Side-chain chemistry at a minibinder interface with a DinB superfamily protein

A surface that mixes hydrocarbon with charge poses a double problem: a binder must cover the nonpolar groups without leaving polar ones cut off from both water and a partner. The site considered here, on a DinB superfamily protein from Bacteroidota, is of this kind, with leucines and aromatic rings lying among serines, glutamates and arginines.

Target sequence: MKQLFSSLSSQSNEIENTLLLFKQEQLTWVPETWDGIPGERFSAIEQICHIRDIETDGYHQRIQAILTENNPELASVAGYELAIQRDYKNADLKETITAFQEARKKTIAMIEAIDDEQWNRPAYFEGYGNITLRSLLHFLCSHDLEHLASLRWLLGKMG

Starting minibinder, 94 residues: QSERSPSEQREFRQQIRDLIKRLLEFLQAFLRDQEAAAAAAEAAADDPDDSDGDANRAQRARVKQDNYMQRFMEFLKEFLEELEEEEEEEEEEQ

Here is the predicted structure of the unmutated complex.
Amino acid sequence: MKQLFSSLSSQSNEIENTLLLFKQEQLTWVPETWDGIPGERFSAIEQICHIRDIETDGYHQRIQAILTENNPELASVAGYELAIQRDYKNADLKETITAFQEARKKTIAMIEAIDDEQWNRPAYFEGYGNITLRSLLHFLCSHDLEHLASLRWLLGKMG
Amino acid sequence: QSERSPSEQREFRQQIRDLIKRLLEFLQAFLRDQEAAAAAAEAAADDPDDSDGDANRAQRARVKQDNYMQRFMEFLKEFLEELEEEEEEEEEEQ
């Protein structure tokens, strides 16, 4: 429990610090070949927009549903479609990081007072099957790390 | 244009390896909790009047889900091994 909260908080800072390593002109850059971790083929600015929106449109809704409904069915988020609809490539880095940090603070606040029964509350997650609230938060932490590794890989490819 | 030094390249690879190891830990935790959730759902459906159909749907969903995560974790482990092999090769060349 303490480890999960510590990770959620420290990982948001790691994401911000990693993004601040990118120069403005590098934010939209993508390599010709993708030999990194499997996932969305996003530039740095697209990745932070994606992380922000997965938090607000995905996890906030999922957490709320698990806490208030009995075994809810949770939808996935169409990441590539949102990237086009919301024009991720043209987003402002500072505004996007700020929105992400506020979204992560809300996530932590939503789960801060959860007891053991609530952590074990079940749901069905489209594409992933049966989960608990605890497993959903482990998946959120894994999602952060996937993008952190991808961002570091982009920095390596540029140099 | 200067390229990264060997020590800088090792540092980038180490950062990525550390992130992948942390990623694998969270995915393992996710899978453990999912197995517990599926088992709890099957136990809750332990009504003598309940049809086998509900238990079969839960079982098939759990198996399908495990396969996706299993393949992803195997891929990450292979990627991690490749990074470690590249580092070992560079050390041997020095």
């Amino acid at each position: 429990m303490k480890q999960l909260f510590s990770s959620l908080s420290s990982q948001s800072n790691e994401i911000e610090n990693t993004l601040l390593l990118f120069k403005q002109e590098q934010l939209t850059w993508v390599p010709e070949t993708w030999d990194g971790i499997p996932g969305e083929r996003f530039s740095a600015i697209e990745q932070i927009c994606h992380i922000r929106d997965i938090e607000t449109d995905g996890y906030h809704q999922r957490i709320q549903a698990i806490l208030t409904e009995n075994n809810p069915e949770l939808a996935s988020v169409a990441g590539y479609e949102l990237a086009i609809q919301r024009d991720y490539k043209n987003a402002d880095l500072k505004e996007t990081i700020t929105a992400f940090q506020e979204a992560r603070k809300k996530t932590i606040a939503m789960i801060e007072a959860i007891d053991d029964e609530q952590w074990n509350r079940p749901a069905y997650f489209e594409g992933y099957g049966n989960i608990t609230l605890r497993s959903l938060l482990h998946f959120l932490c894994s999602h952060d790390l996937e993008h952190l590794a991808s961002l570091r890989w982009l920095l390596g490819k540029m140099g | 244009q200067s390229e990264r030094s060997p020590s800088e390249q090792r540092e980038f690879r180490q950062q990525i390896r550390d992130l992948i190891k942390r990623l694998l830990e969270f995915l393992q935790a996710f899978l453990r909790d999912q197995e517990a959730a599926a088992a709890a759902a099957e136990a809750a459906a332990d009504d003598p009047d309940d049809s086998d159909g509900d238990a079969n749907r839960a079982q098939r969903a759990r198996v399908k889900q495990d396969n996706y995560m299993q393949r992803f974790m195997e891929f990450l482990k292979e990627f991690l091994e490749e990074l470690e092999e590249e580092e070992e090769e560079e050390e041997e060349e020095q």

Every structure and every effect on binding described here is a computed prediction, not a measurement.

Binder helix 1 follows the target helix that carries His138, Phe139, Leu145, Glu146 and Arg152. Binder helix 2 lies over target Tyr128 and the target loop from Gly36 to Pro38. Each variant edits the working design, the best binder so far, which is initially the starting sequence.

(1) The edits p.Arg4His, p.Arg22Ser, p.Phe26Ile and p.Phe75Tyr are together predicted to impair binding severely. In helix 1, Ser22 gives up the salt bridge to target Glu14, and Ile26 no longer reaches target Ser7. His4 keeps the old contacts, while Tyr75 adds a hydrogen bond to the backbone of target Gly36. The helix 1 losses plausibly outweigh that gain.

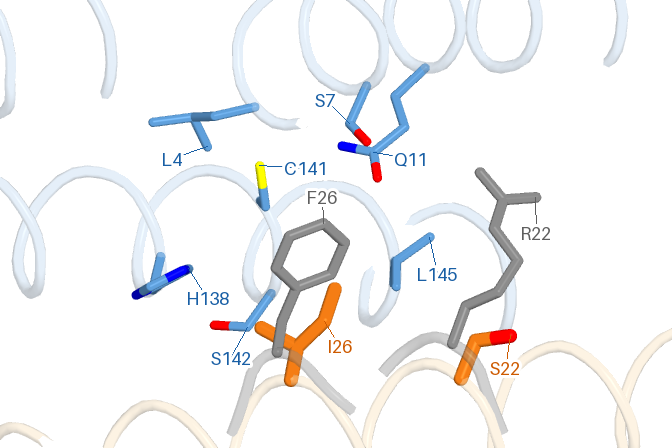
The edits p.Phe26Ile and p.Arg22Ser, with old side chains gray, new ones orange, and target residues including Ser7, His138 and Leu145 blue. These views use one predicted model apiece and draw its polar contacts as dashes; some don't hold up in repeat predictions, and the text doesn't count them.

(2) A variant with p.Phe30Arg, p.Asp33Asn and p.Gln65Asn greatly underperforms in silico. It cannot be placed reliably on the target, so only the old contacts offer clues. Binder Phe30 rests against target Ile131, Ser135 and Phe139, a largely nonpolar patch where burying arginine's charge would probably be costly.

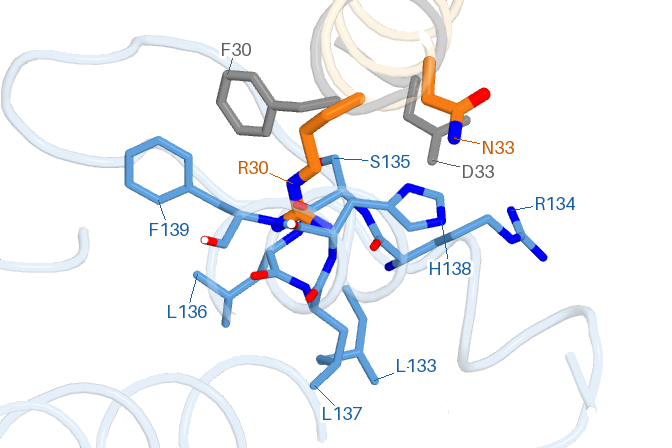
The edits p.Phe30Arg and p.Asp33Asn, overlaid on the earlier pose near target Arg134, Ser135 and Phe139.

(3) With p.Phe26Lys, p.Phe30Trp and p.Phe72Asn, predicted binding is much weaker, and no dependable arrangement emerges. Lysine would bring charge beside target Cys141 and Leu145, tryptophan might crowd target Phe139, and asparagine removes a ring from target Pro38. Any of these could be responsible.

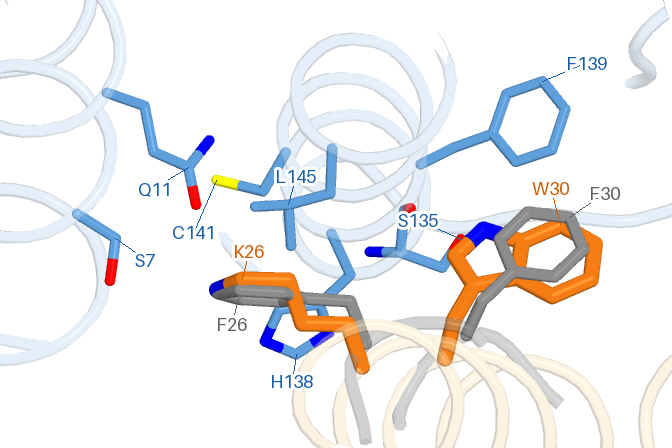
The edits p.Phe26Lys and p.Phe30Trp, overlaid on the earlier pose near target Phe139, Cys141 and Leu145.

(4) Combining p.Arg4Phe, p.Gln34Thr, p.Asp49Gly and p.Arg62His is predicted to be harmless but no help, so the working design stays. Hydrogen bonds to the target backbone disappear, from binder Arg4 to Leu155 and from binder Gln34 to Tyr128 and Asn130. They appear dispensable, although a new contact between binder Phe30 and target Tyr128 may compensate. Positions 49 and 62 have no lasting target partner.

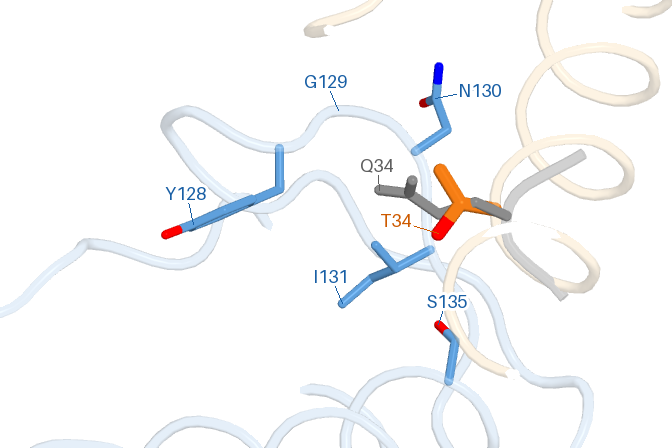
The edit p.Gln34Thr beside target Tyr128, Asn130 and Ile131.

(5) The set p.Arg4Asn, p.Arg22Asn, p.Ala29Tyr and p.Ala58Thr is predicted to be very harmful, and leaves the binder's placement uncertain. Neutral Asn22 cannot keep the salt bridge to target Glu14, and Tyr29 adds bulk beside target His138, but the cause remains unresolved.

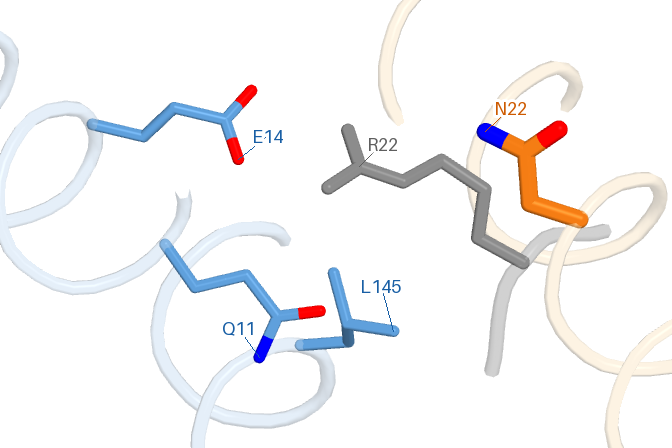
The edit p.Arg22Asn, overlaid on the earlier pose near target Gln11, Glu14 and Leu145.

(6) After p.Ile16Trp, p.Phe30Leu and p.Ala61Trp, predicted binding is far weaker, with no trustworthy geometry. Large indole rings replace smaller groups that touched target Arg152 and Trp153 (position 16) and target Tyr124 (position 61). Crowding is one possible cause, and the loss of an aromatic partner for target Phe139 is another.

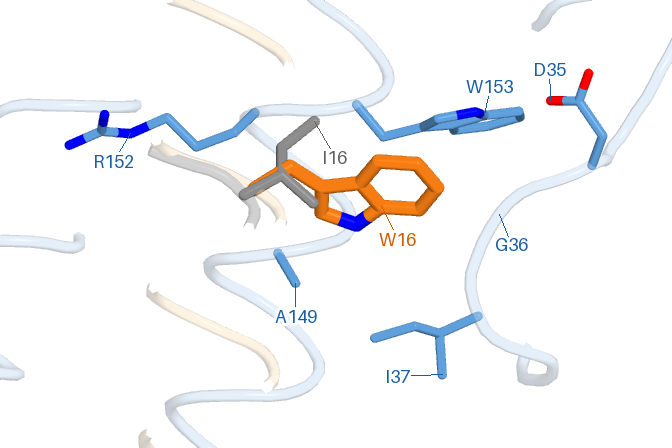
The edit p.Ile16Trp near target Ile37, Arg152 and Trp153.

(7) The variant carrying p.Arg4Tyr, p.Phe30Met, p.Ala38Ser and p.Gln65Leu underperforms in silico. Met30 keeps target Phe139 and reaches His138, but lets go of Ile131 and Ser135, suggesting that a flexible chain fills this patch less well than a ring. Tyr4 also loses a hydrogen bond to the target backbone, and binder Phe26 and Leu27 both part from target Ser142.

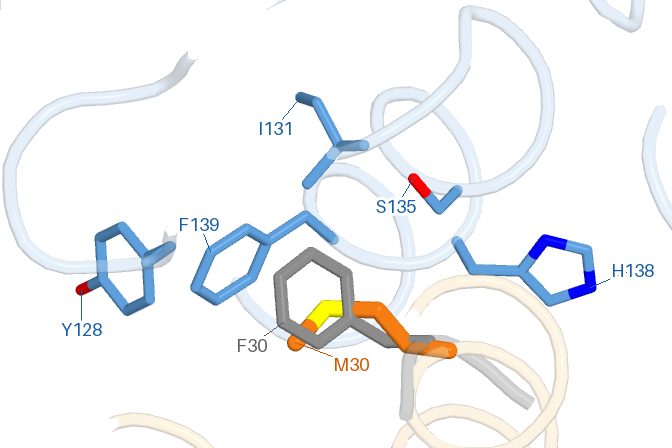
The edit p.Phe30Met among target Ile131, Ser135, His138 and Phe139.

(8) Together, p.Ala29Trp, p.Phe30Gln and p.Ala37Ser are predicted to impair binding sharply. The binder sits differently: Trp29 meets target Gln3, Gln30 moves to target Leu145, and Ser37 has no stable partner. A polar amide at position 30 may be unable to hold helix 1 in place, though the bulky tryptophan could also displace it.

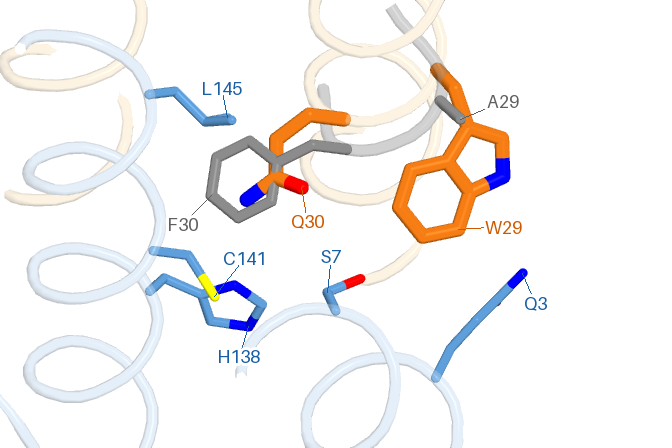
The edits p.Phe30Gln and p.Ala29Trp near target Gln3 and Leu145, with the old binder superposed on the new pose.

(9) The edits p.Gln9Met, p.Phe12Ile and p.Phe72Arg are predicted to improve binding, and all enter the working design. In helix 2, Phe72 lay against target Pro38 and Glu146, whereas Arg72 forms a salt bridge with that glutamate, probably a better match for a carboxylate. Early in helix 1, Met9 and Ile12 settle onto target Gly156, whose lack of a side chain allows close approach. Binder Tyr68 also gains contact with target Tyr128. The contributions cannot be separated.

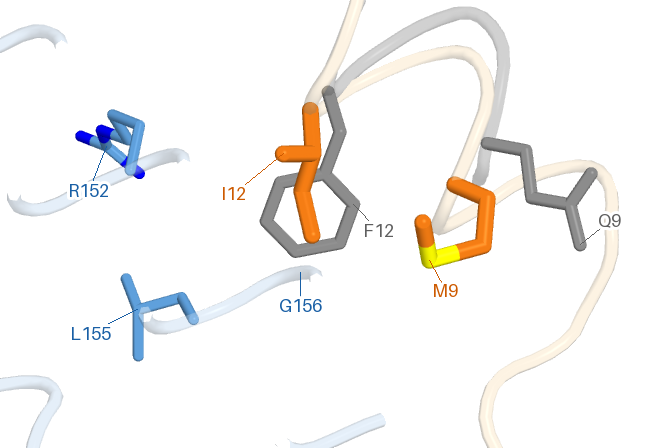
The edits p.Phe12Ile and p.Gln9Met beside target Arg152, Leu155 and Gly156.

(10) Introducing p.Arg4Glu, p.Ile16Trp, p.Arg22Asp and p.Phe30His makes predicted binding much weaker. The binder shifts, taking Trp16 to target Ser10, Glu14 and Leu148, while His30 keeps target Phe139 but loses Ile131 and Ser135. Glu4 disengages. Asp22 forfeits the salt bridge to target Glu14, and the reversed charge may encourage the move.

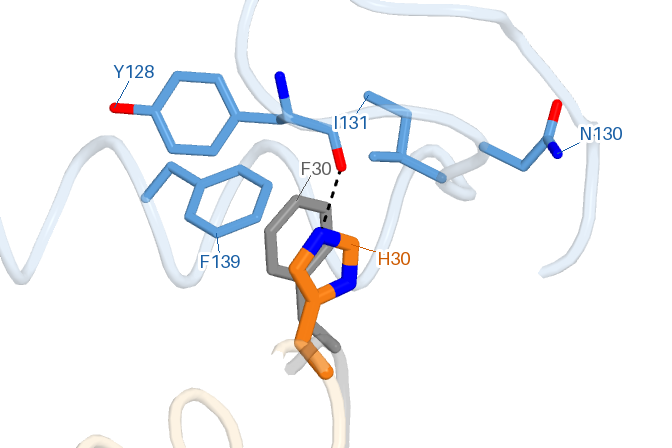
The edit p.Phe30His near target Tyr128 and Phe139, with the old binder superposed on the new pose.

(11) A variant with p.Phe26Leu, p.Gln34Ile and p.Gln65Asn underperforms by a wide margin in silico. Leu26 loses target His138, as does binder Ala29, and binder Phe30 slips off target Ile131. Asn65 stays on target Tyr128. Ile34 drops its hydrogen bonds to the target backbone, but variant 4 tolerates that, making the missing ring at position 26 the likelier cause.

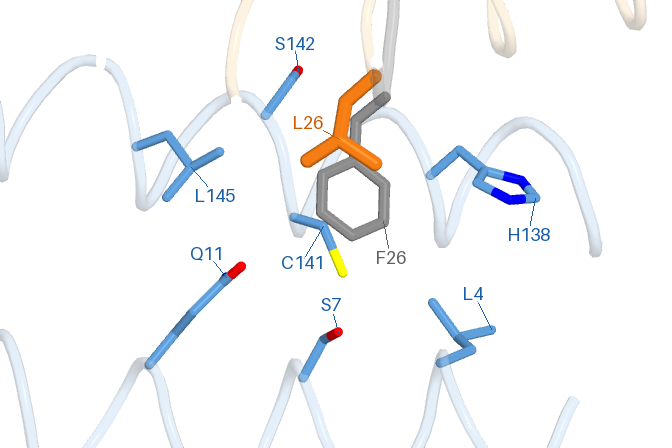
The edit p.Phe26Leu among target His138, Cys141, Ser142 and Leu145.

(12) With p.Ile16Leu, p.Phe26His and p.Ala29Tyr, predicted binding is essentially unchanged, and the edits are not retained. His26 preserves a flat ring and hydrogen bonds to target His138, while binder Asp33 loses its own bond to that residue, perhaps an even exchange. Leu16 trades target Trp153 for Ala149. Tyr29 fits against target His138, so it is unlikely to explain variant 5 by itself.

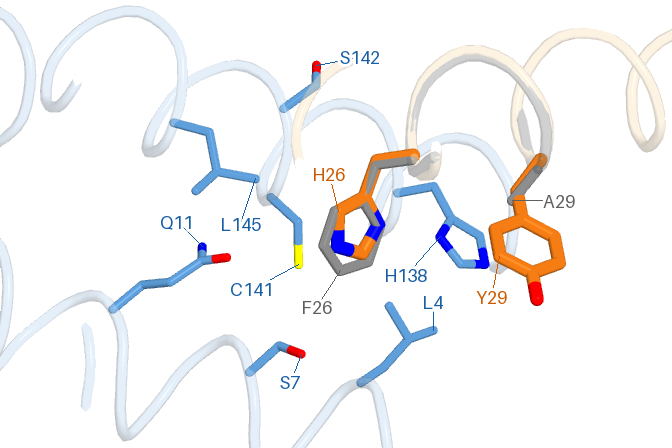
The edits p.Phe26His and p.Ala29Tyr near target His138, Cys141 and Ser142.

(13) The combination of p.Gln1Ser, p.Leu19Thr, p.Leu23Gln and p.Phe26His outperforms the working design in silico and replaces it. Thr19 keeps target Leu148 and Ala149, adds Leu145, and hydrogen bonds to target Arg152, its methyl and hydroxyl apparently suiting this mixed surface. Gln23 covers target Ser142, Leu145 and Glu146 as leucine did, with a more polar group. Ser1 has no persistent contact. His26 again takes over the bond to target His138; since it brings no evident gain in variant 12, positions 19 and 23 may supply the difference.

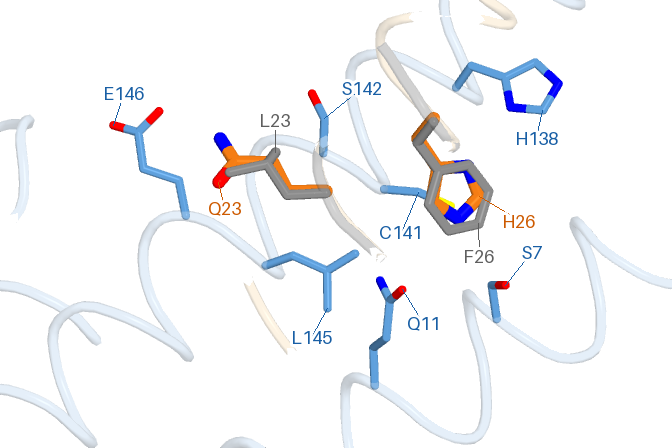
The edits p.Phe26His and p.Leu23Gln near target His138, Ser142, Leu145 and Glu146.

(14) The edits p.Ile16Leu, p.Ile20Leu and p.Ala38Gln are predicted to be harmless, though without benefit, and are set aside. Both leucines touch target Ala149, Leu16 leaves target Arg152, and Gln38 hydrogen bonds to target Asn130. A bond at the rim may add little because water competes for it.

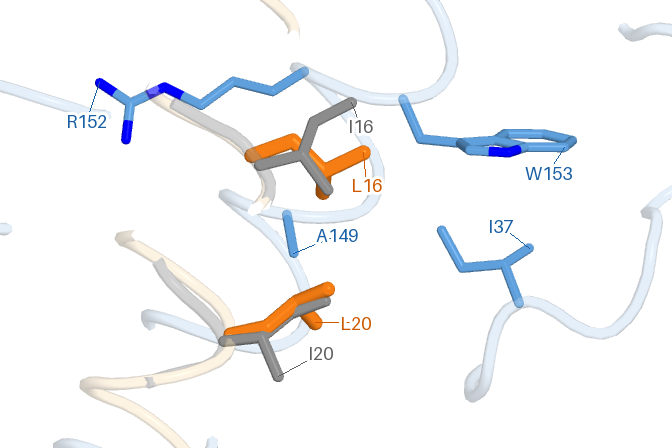
The edits p.Ile16Leu and p.Ile20Leu near target Ile37, Ala149, Arg152 and Trp153.

(15) After p.Ile16Leu, p.Arg22Tyr, p.Asp33Ser and p.Ala37Tyr, predicted binding is about the same, and the working design stands. Tyr22 remains on target Leu145, losing the salt bridge to target Glu14 but also removing a positive charge near target Arg152, effects that may cancel. Ser33 largely withdraws from the interface, while Tyr37 leans on target Asn130.

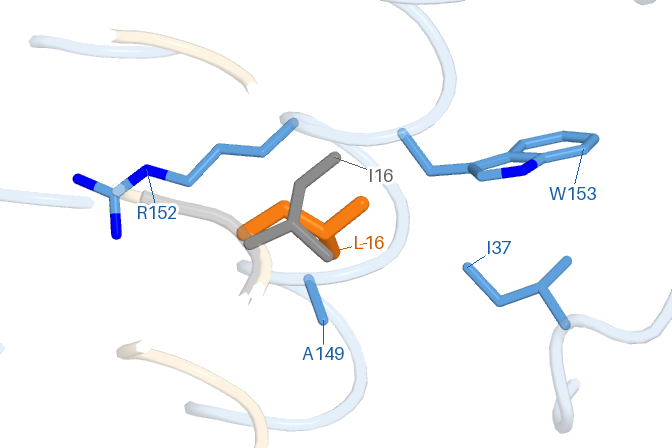
The edit p.Ile16Leu beside target Ala149, Arg152 and Trp153.

(16) The set p.Glu3Ala, p.Glu25Arg and p.Phe75Ile is neutral in silico and is not carried forward. Position 3 only grazes the target, and position 25 has no consistent partner. Ile75 covers target Pro38 as phenylalanine did, suggesting that an aliphatic group suffices there.

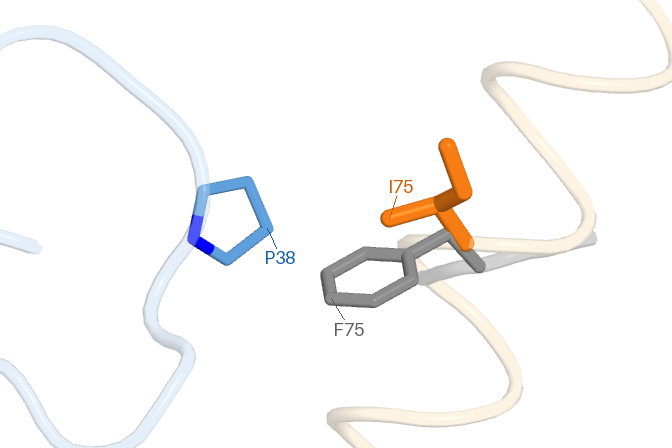
The edit p.Phe75Ile beside target Pro38.

(17) Combining p.Glu25Met, p.Phe30Lys and p.Met69Phe is predicted to be strongly harmful, and yields no reliable complex. Lys30 would put charge into the patch around target Ile131 and Phe139, echoing variant 2. A rigid Phe69 might also fit against target Tyr128 and Phe139 less easily than methionine.

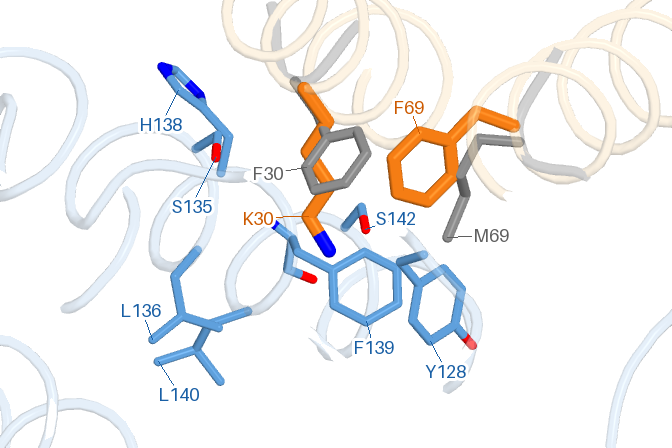
The edits p.Phe30Lys and p.Met69Phe, overlaid on the earlier pose near target Tyr128, Ser135 and Phe139.

The best design overall is variant 13, which also carries the edits of variant 9. Its predicted binding is far stronger than that of the starting design, and its interface is modelled with confidence.

Final sequence: SSERSPSEMREIRQQIRDTIKRQLEHLQAFLRDQEAAAAAAEAAADDPDDSDGDANRAQRARVKQDNYMQRRMEFLKEFLEELEEEEEEEEEEQ

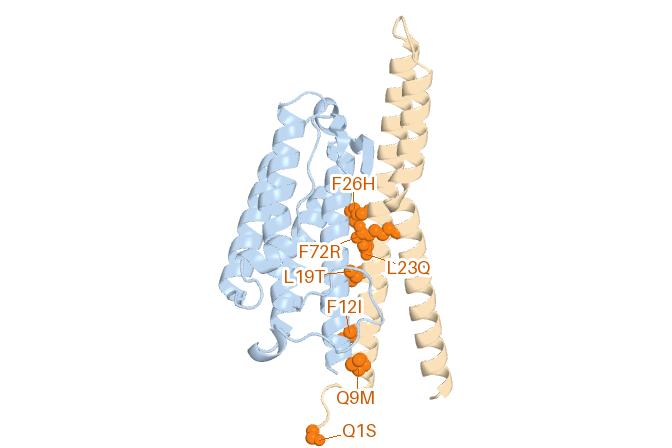
The whole final complex, with the target pale blue, the binder pale orange, and side chains that differ from the start as orange spheres.

The predictions favor a binder anchored by rings on helix 1. Position 30 appears to need phenylalanine against target Ile131, Ser135 and Phe139: every variant replacing it underperforms in silico, although none changes it alone. Position 26 suits phenylalanine or histidine beside target His138, whereas isoleucine, leucine and lysine occur only in variants with much weaker predicted binding.

Around this core, the favored side chains match the target's mixed chemistry, though their support comes from grouped edits. They are Arg72 opposite target Glu146, Thr19 between the target's leucines and Arg152, Gln23 over target Ser142 and Glu146, and Met9 over target Gly156. Binder positions 4, 33, 34 and 75 tolerate some change, and position 22 accepts tyrosine as well as arginine. The predictions argue against charge at positions 26 and 30 and, less certainly, against tryptophan at position 16 or a short polar side chain at position 22.